# Mutational analysis of a nanobody designed against a bacterial PDZ domain-containing protein

The target is a PDZ domain-containing protein from *Methylacidiphilum kamchatkense*.

Target sequence: MTVTGDLQNVFGGLHVVDLDPTLRSRLSLSPKATGIYLVDVEGGYPAFDLLYPGDVIEEIRRPGSAPIKIHSVAEFLQLINQIPATESVAVFLQRGNNQMFVLLKP

Starting nanobody, numbered sequentially along the chain: QVQLVESGGGLVQPGGRLRLSCAASGFALEFDFMQWYRQSPGTERELVAAILSDDSYTDYGDSVKGRFTISRDNAKTTVYLEMNSLKPEDTATYYCSAQGRKHFYWGRGTQVTVSS

Structure prediction before any mutation:
């Protein structure tokens, strides 16, 4: 499990893990589902009350940019470490049986 | 106190066009991120389109990309969904959603039926 606790941008306070076959099965996801699984969101961070434990983050989209598909926690960390503290970012995610966009704001 | 009211749904033939509207009232200036979703009978609700208040970000579900366009009016109180080249599989109840700082808000939906 990877934590983003001290990031100064909208992605601070996340506890995430890679998807694997066992997790896809337990969540009733497609065997080919991509993304990262959100284990927890710490209170006091921008994502609290917008992202929830159980979400699968599939894409992020920065202002003026094309969507970036997320295949692993390692890839996710590389991307979010470059995001300025003042930047809003949209997240495309699976929540239960629904896909949705969520805007994270500083 | 916040209300989202969809309109513009109806019956249309394949290949036709419709324009949906979603009027926001209450504290509309708090709505930075507005979206359209749809739900067909027997299916789950799916994303159709999303737009930020300043139009710097728009996105679409894969099944409607290139055919549907989301936009907002100058007052930022109404969001539109322009639907072109409609297909029978676009038949659904279409819902407007708004994201405030703390809450998501949903309209009651408007029916779109595409049939010969």
């Amino acid at each position: 499990m990877t934590v983003t606790g001290d990031l100064q941008n909208v992605f601070g306070g996340l506890h995430v893990v890679d998807l694997d076959p066992t997790l896809r099965s337990r969540l009733s996801l497609s065997p080919k589902a991509t993304g990262i699984y959100l284990v927890d969101v710490e209170g006091g961070y921008p994502a609290f009350d917008l992202l929830y434990p159980g979400d699968v983050i599939e894409e992020i989209r920065r202002p003026g940019s094309a969507p970036i598909k997320i295949h692993s926690v390692a890839e996710f960390l590389q991307l979010i470490n470059q995001i300025p503290a003042t930047e809003s970012v949209a997240v495309f995610l699976q929540r239960g049986n629904n896909q949705m966009f969520v805007l994270l704001k500083p | 106190q916040v209300q989202l009211v969809e309109s513009g749904g109806g019956l249309v033939q394949p290949g036709g066009r419709l324009r949906l509207s979603c009027a926001a009232s209450g504290f509309a200036l708090e709505f930075d991120f507005m979206q359209w979703y749809r739900q067909s009978p027997g299916t789950e609700r799916e994303l159709v389109a999303a737009i930020l208040s300043d139009d710097s970000y728009t996105d679409y579900g894969d099944s409607v990309k290139g055919r549907f366009t989301i936009s907002r009016d100058n007052a930022k109180t109404t969001v539109y969904l322009e639907m072109n080249s409609l297909k029978p599989e676009d038949t659904a109840t279409y819902y407007c959603s708004a994201q405030g700082r703390k809450h998501f808000y949903w309209g009651r939906g408007t029916q779109v039926t595409v049939s010969s």

All structures and all changes in binding described here are computational predictions, unconfirmed by measurement.

## Trial 1. F104L

The mutation F104L, in the nanobody's CDR3, is predicted to be neutral. It replaces an aromatic ring with a smaller hydrophobic branch. Neither version has a reliably modelled pose, so no contacts can be assigned. The starting design remains the parent sequence.

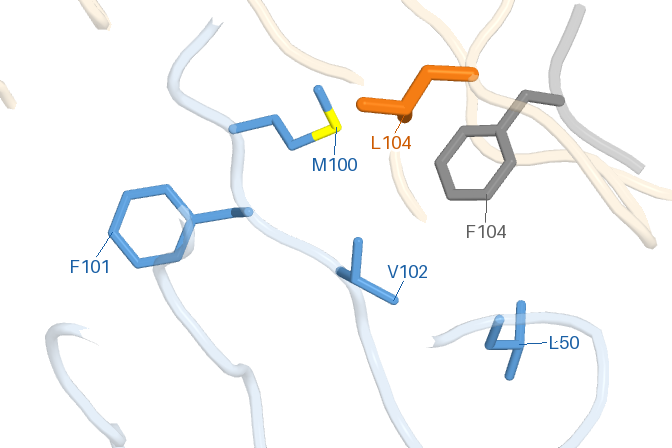
F104L, with the old side chain in gray, the new one in orange, and target Leu50, Met100, Phe101 and Val102 in blue. Dashes in these pictures mark polar contacts in a single prediction; a bond that most other predictions lack is treated as absent in the text.

## Trial 2. T58K

T58K, in CDR2, leaves predicted binding about the same. Lysine adds length and positive charge, but the nanobody's placement stays uncertain and no partner for that charge can be identified. Thr58 is retained.

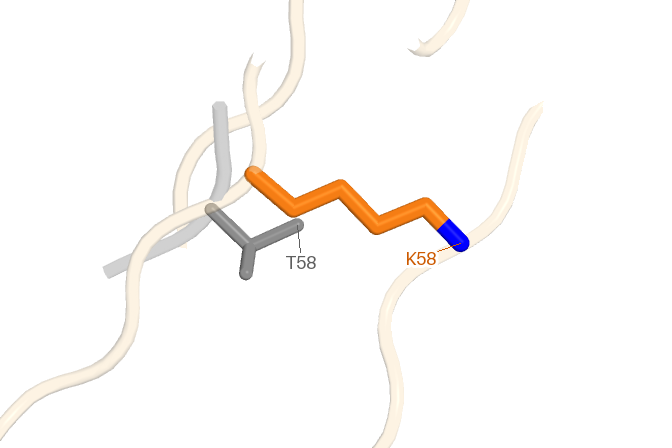
T58K, with no target residue near enough to be drawn.

## Trial 3. D32W

With D32W in CDR1, the nanobody is less likely to bind, by the model. A small acidic side chain gives way to a bulky aromatic one. Without a dependable pose, lost charge and added bulk cannot be separated as causes. The mutation is discarded.

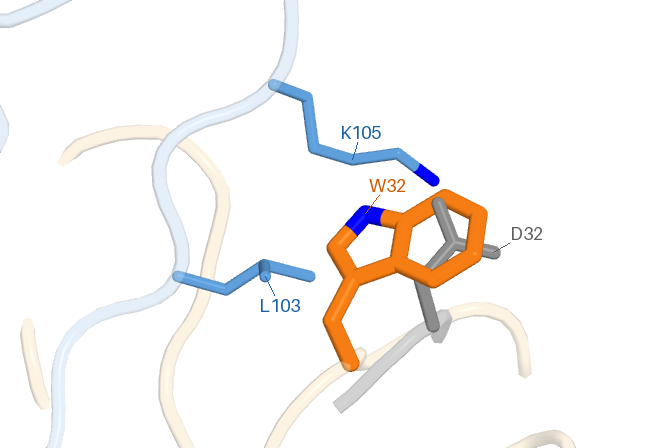
D32W, shown with target Leu103 and Lys105.

## Trial 4. Q99I

Q99I, in CDR3, is predicted to be deleterious. Isoleucine branches close to the backbone and lacks glutamine's hydrogen-bonding amide. Either difference could matter, since both complexes are poorly defined. The parent sequence keeps Gln99.

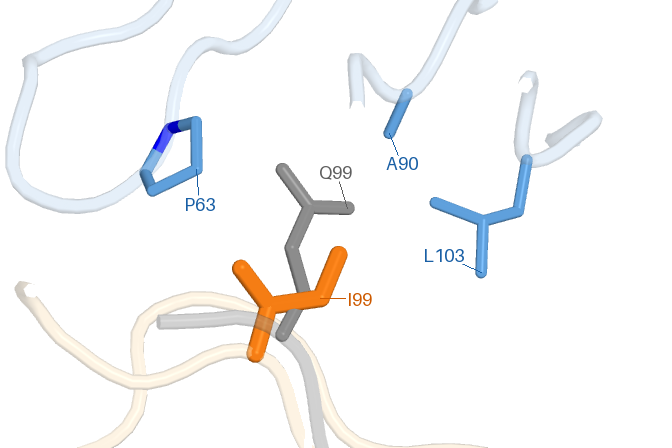
Q99I near target Pro63, Ala90 and Leu103, with the old binder superposed on the new pose.

## Trial 5. S56Q

The model treats S56Q, in CDR2, as neutral. The side chain lengthens while remaining polar and uncharged, and the binding mode is still unresolved. Ser56 stays.

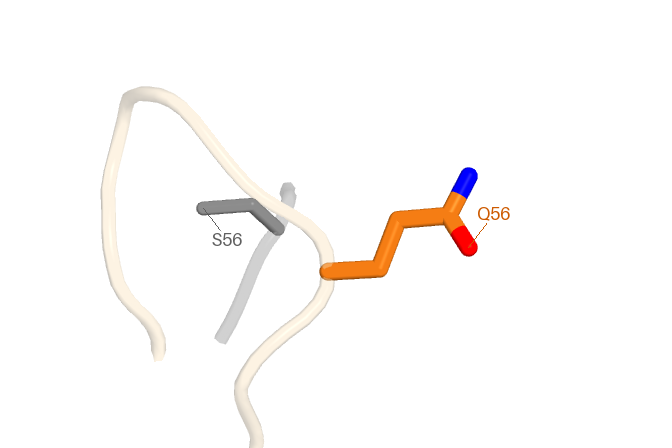
S56Q, which has no target residue within drawing range.

## Trial 6. F33W

F33W, in CDR1, lowers the predicted likelihood of binding. Tryptophan preserves aromatic character but needs more room. The position may tolerate extra bulk poorly, although no trustworthy structure shows a clash. The mutation is not kept.

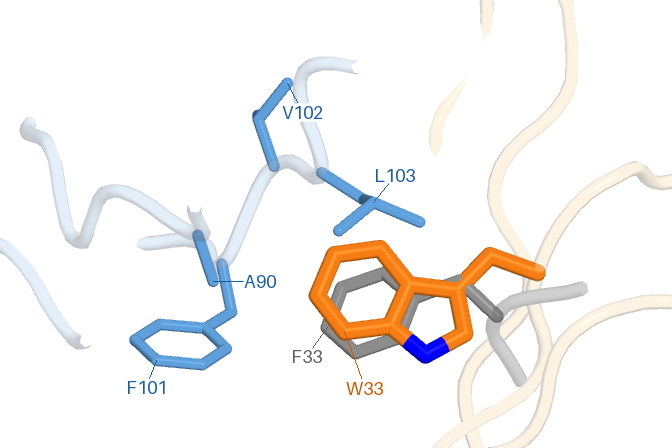
F33W alongside target Ala90, Phe101, Val102 and Leu103.

## Trial 7. Y57T

A deleterious effect is predicted for Y57T, in CDR2. Threonine retains a hydroxyl but gives up tyrosine's reach and flat ring. The loss of packing surface is a possible cause, though neither pose is secure. Tyr57 remains.

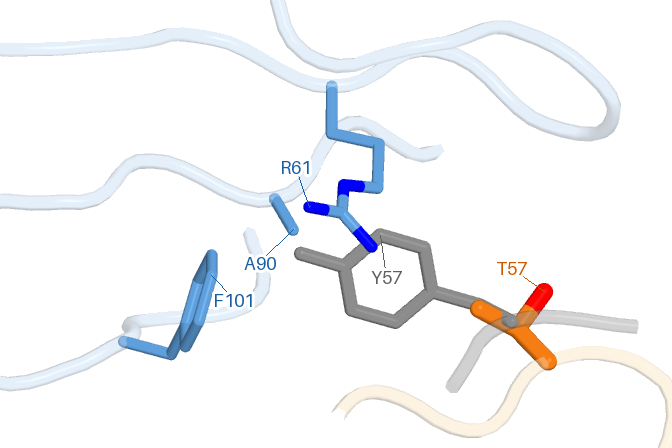
Y57T with target Arg61, Ala90 and Phe101.

## Trial 8. Q99V

Q99V, in CDR3, makes the nanobody less likely to bind, by the model. Valine is smaller than isoleucine and is also disfavored, which argues against excess size alone as the explanation. The pose remains uncertain, and the parent sequence is unchanged.

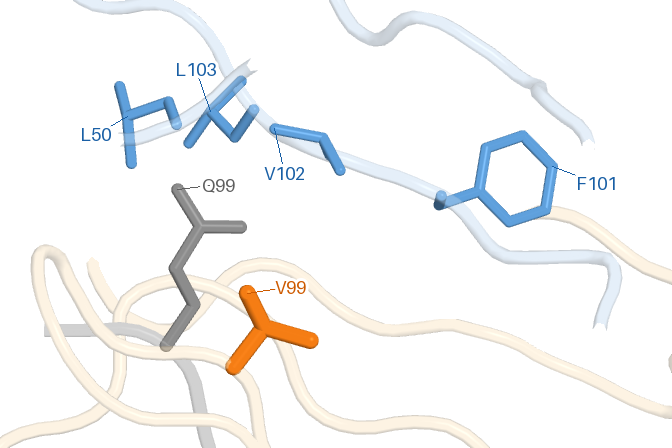
Q99V beside target Leu50, Phe101, Val102 and Leu103.

## Trial 9. Q99Y

Q99Y is predicted to be deleterious. Tyrosine offers a hydrogen-bonding group at this CDR3 position, but on a rigid ring, with a geometry unlike glutamine's. No reliable contacts are available to test that interpretation, and the mutation is dropped.

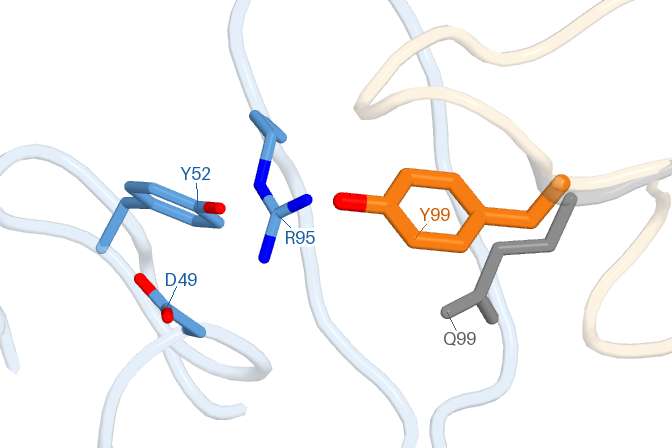
Q99Y near target Asp49, Tyr52 and Arg95, with the old binder overlaid on the new pose.

## Trial 10. T58E

Predicted binding is essentially unchanged by T58E, in CDR2, and the complex is still ill defined. Since lysine is also neutral, nanobody position 58 appears indifferent to the sign of its charge in this background. Threonine is kept.

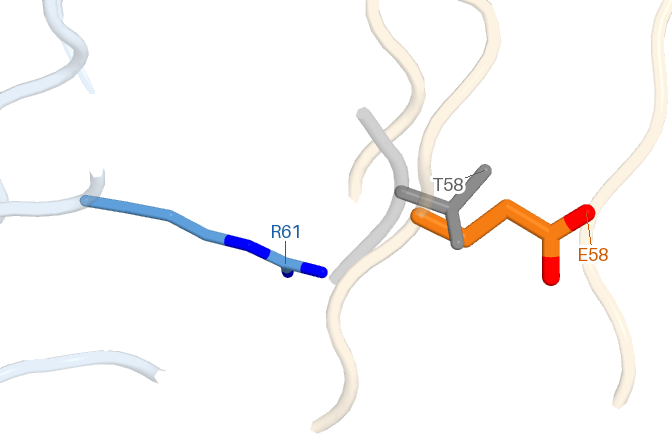
T58E, shown with target Arg61.

## Trial 11. Q35L

The model scores Q35L, in CDR1, as deleterious. Leucine is close to glutamine in size, but its side chain cannot form hydrogen bonds. This suggests a role for the amide, although the uncertain poses identify no partner. Gln35 is retained.

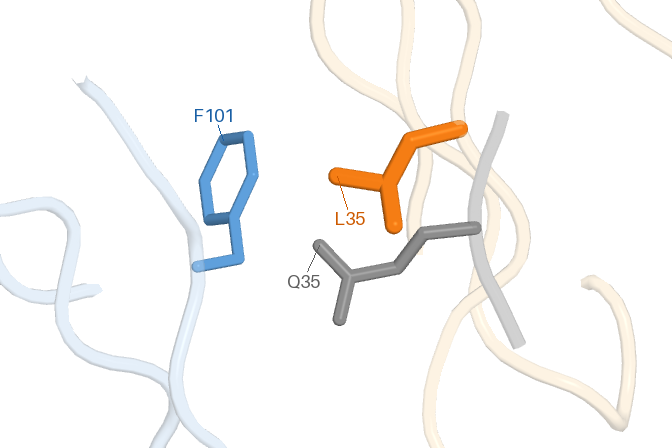
Q35L next to target Phe101.

## Trial 12. R101L

R101L, in CDR3, is predicted to be neutral. Exchanging a long, positive side chain for a hydrophobic one does not settle the pose, and the arginine's charge appears dispensable. The starting design is still the parent sequence.

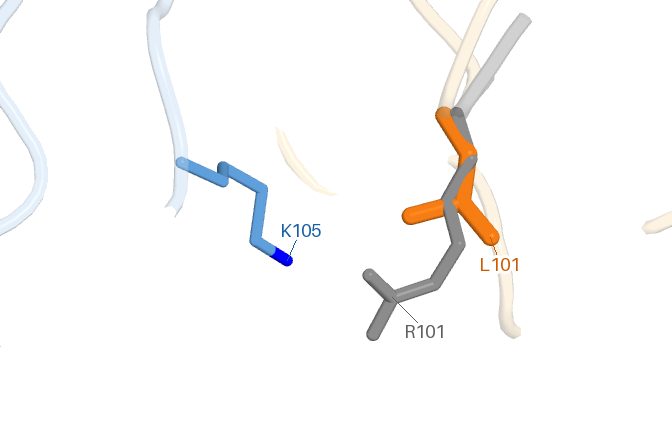
R101L with target Lys105.

## Trial 13. F33E

By the model, F33E in CDR1 makes binding less likely. Glutamate puts a charge where a hydrophobic ring stood, which would be costly if the position were buried. The structures are too uncertain to establish this. The mutation is discarded.

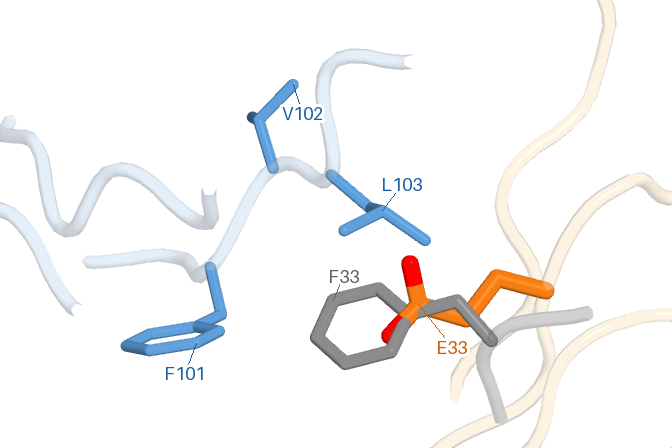
F33E beside target Phe101, Val102 and Leu103.

## Trial 14. Q99F

For Q99F, in CDR3, the prediction is deleterious, again without a dependable pose. Aliphatic and aromatic replacements alike fall below glutamine, suggesting that its flexible, polar side chain is the useful feature. Gln99 stays.

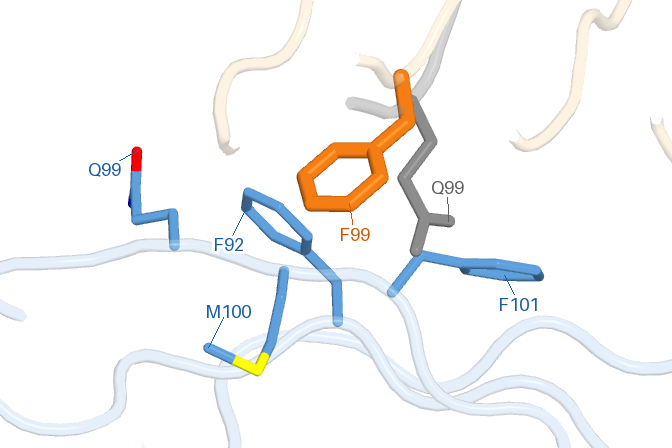
Q99F near target Phe92, Gln99, Met100 and Phe101, with the old binder superposed on the new pose.

## Trial 15. R101G

R101G, in CDR3, is predicted to be beneficial. The nanobody now has a defined pose, in which Gly101 only grazes target Leu50. So slight a contact hardly explains the gain. Because leucine here is neutral, removing the charge seems insufficient. Glycine's small size or backbone freedom may instead let CDR3 settle against the target. This variant becomes the parent sequence.

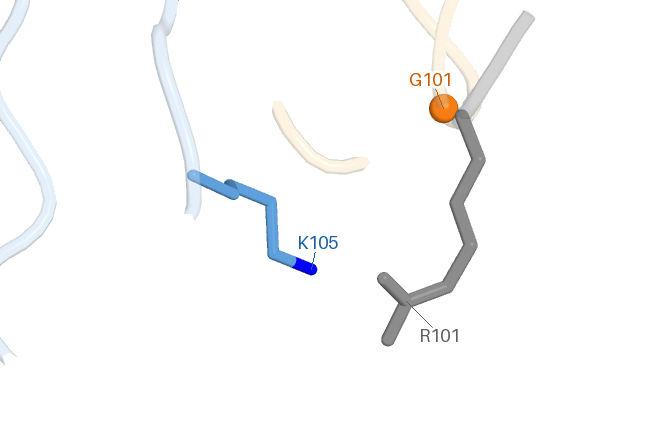
R101G, shown with target Lys105.

## Trial 16. D59Y

D59Y, in CDR2, is predicted to be strongly beneficial. In the parent sequence, nanobody Asp59 forms a salt bridge with target Arg61 and rests against target Phe101. Tyr59 gives up the salt bridge but packs against both Phe92 and Phe101 of the target. A ring plausibly covers these aromatic strand residues better than a carboxylate, which is costly to remove from water.

The interface also shifts elsewhere. Nanobody Glu44 gains a hydrogen bond to target Asn97, while nanobody Tyr37, Leu47 and Phe104 lose their packing against target Met100, Phe92 and Leu50, respectively. The gain may therefore reflect reseating as well as the new ring. The mutation joins R101G in the parent sequence.

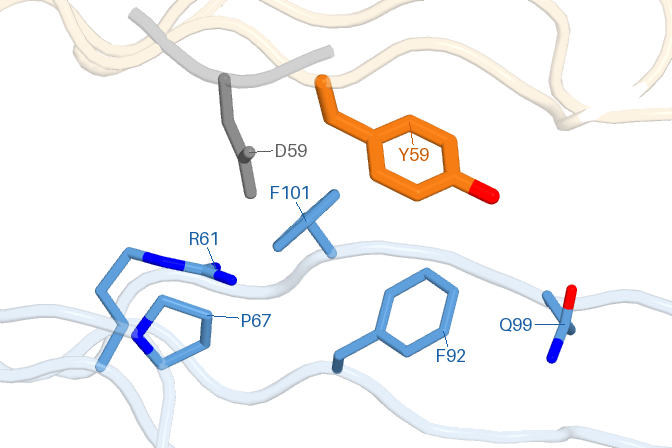
D59Y among target Arg61, Pro67, Phe92, Gln99 and Phe101.

## Trial 17. F33L

With F33L in CDR1, the nanobody is more likely to bind, by the model. Nanobody Phe33 packs against target Phe101, Val102 and Leu103, whereas Leu33 keeps only the first two. Meanwhile, nanobody Gln35 gains a hydrogen bond to the backbone of target Phe101, and nanobody Leu52 comes to rest on target Ala90.

A smaller hydrophobic residue may allow closer approach to the strand. This reading fits the deleterious predictions for the larger tryptophan and the charged glutamate, although both come from an earlier parent sequence. The mutation is kept.

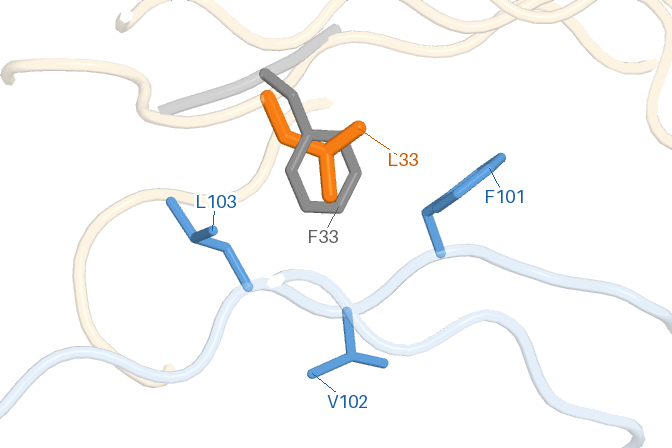
F33L with target Phe101, Val102 and Leu103.

## The final design and the target's preferences

The best design combines R101G, D59Y and F33L. It has a confidently modelled interface and is predicted to be far more likely to bind than the starting nanobody.

Final sequence: QVQLVESGGGLVQPGGRLRLSCAASGFALEFDLMQWYRQSPGTERELVAAILSDDSYTYYGDSVKGRFTISRDNAKTTVYLEMNSLKPEDTATYYCSAQGGKHFYWGRGTQVTVSS

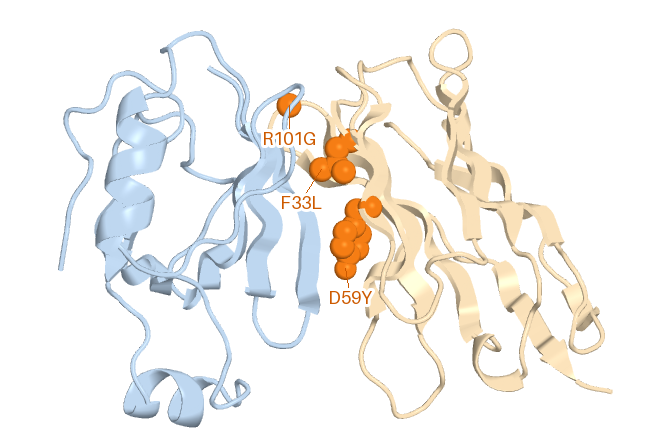
The final complex, with the target in pale blue, the nanobody in pale orange and the mutated side chains as orange spheres.

The predictions favor hydrophobic coverage of the target's strands, centered on its Phe101. Nanobody Tyr59 and Leu47 pack against this residue and target Phe92, with nanobody Ala50 also meeting Phe101. Nanobody Leu33 covers target Phe101 and Val102, nanobody Phe104 covers target Met100 and Val102, and nanobody Leu52 touches target Ala90. An aromatic ring is preferred to aspartate at nanobody position 59, and a compact hydrophobic side chain at 33.

Polar residues appear to anchor this packing. Nanobody Gln35 and Gln99 hydrogen-bond to the backbone of target Phe101 and Leu103, respectively, which may explain why their replacements are disfavored. Nanobody Asp32 forms a salt bridge with target Lys105, and nanobody Tyr57 lies against target Arg61 and Pro67. Other modelled contacts are untested by mutation: nanobody Asp55 pairs with target Arg61, nanobody Glu44 bonds to target Asn97, and nanobody Lys102 bonds to the backbone of target Pro46 and Phe48.

On the nanobody, the predictions also favor glycine at 101, and show no preference among the residues tried at 56, 58 and 104 in the starting background. They argue against tryptophan at 32, tryptophan or glutamate at 33, shortening Tyr57 to threonine, and exchanging the amides at 35 and 99 for hydrophobic or aromatic side chains.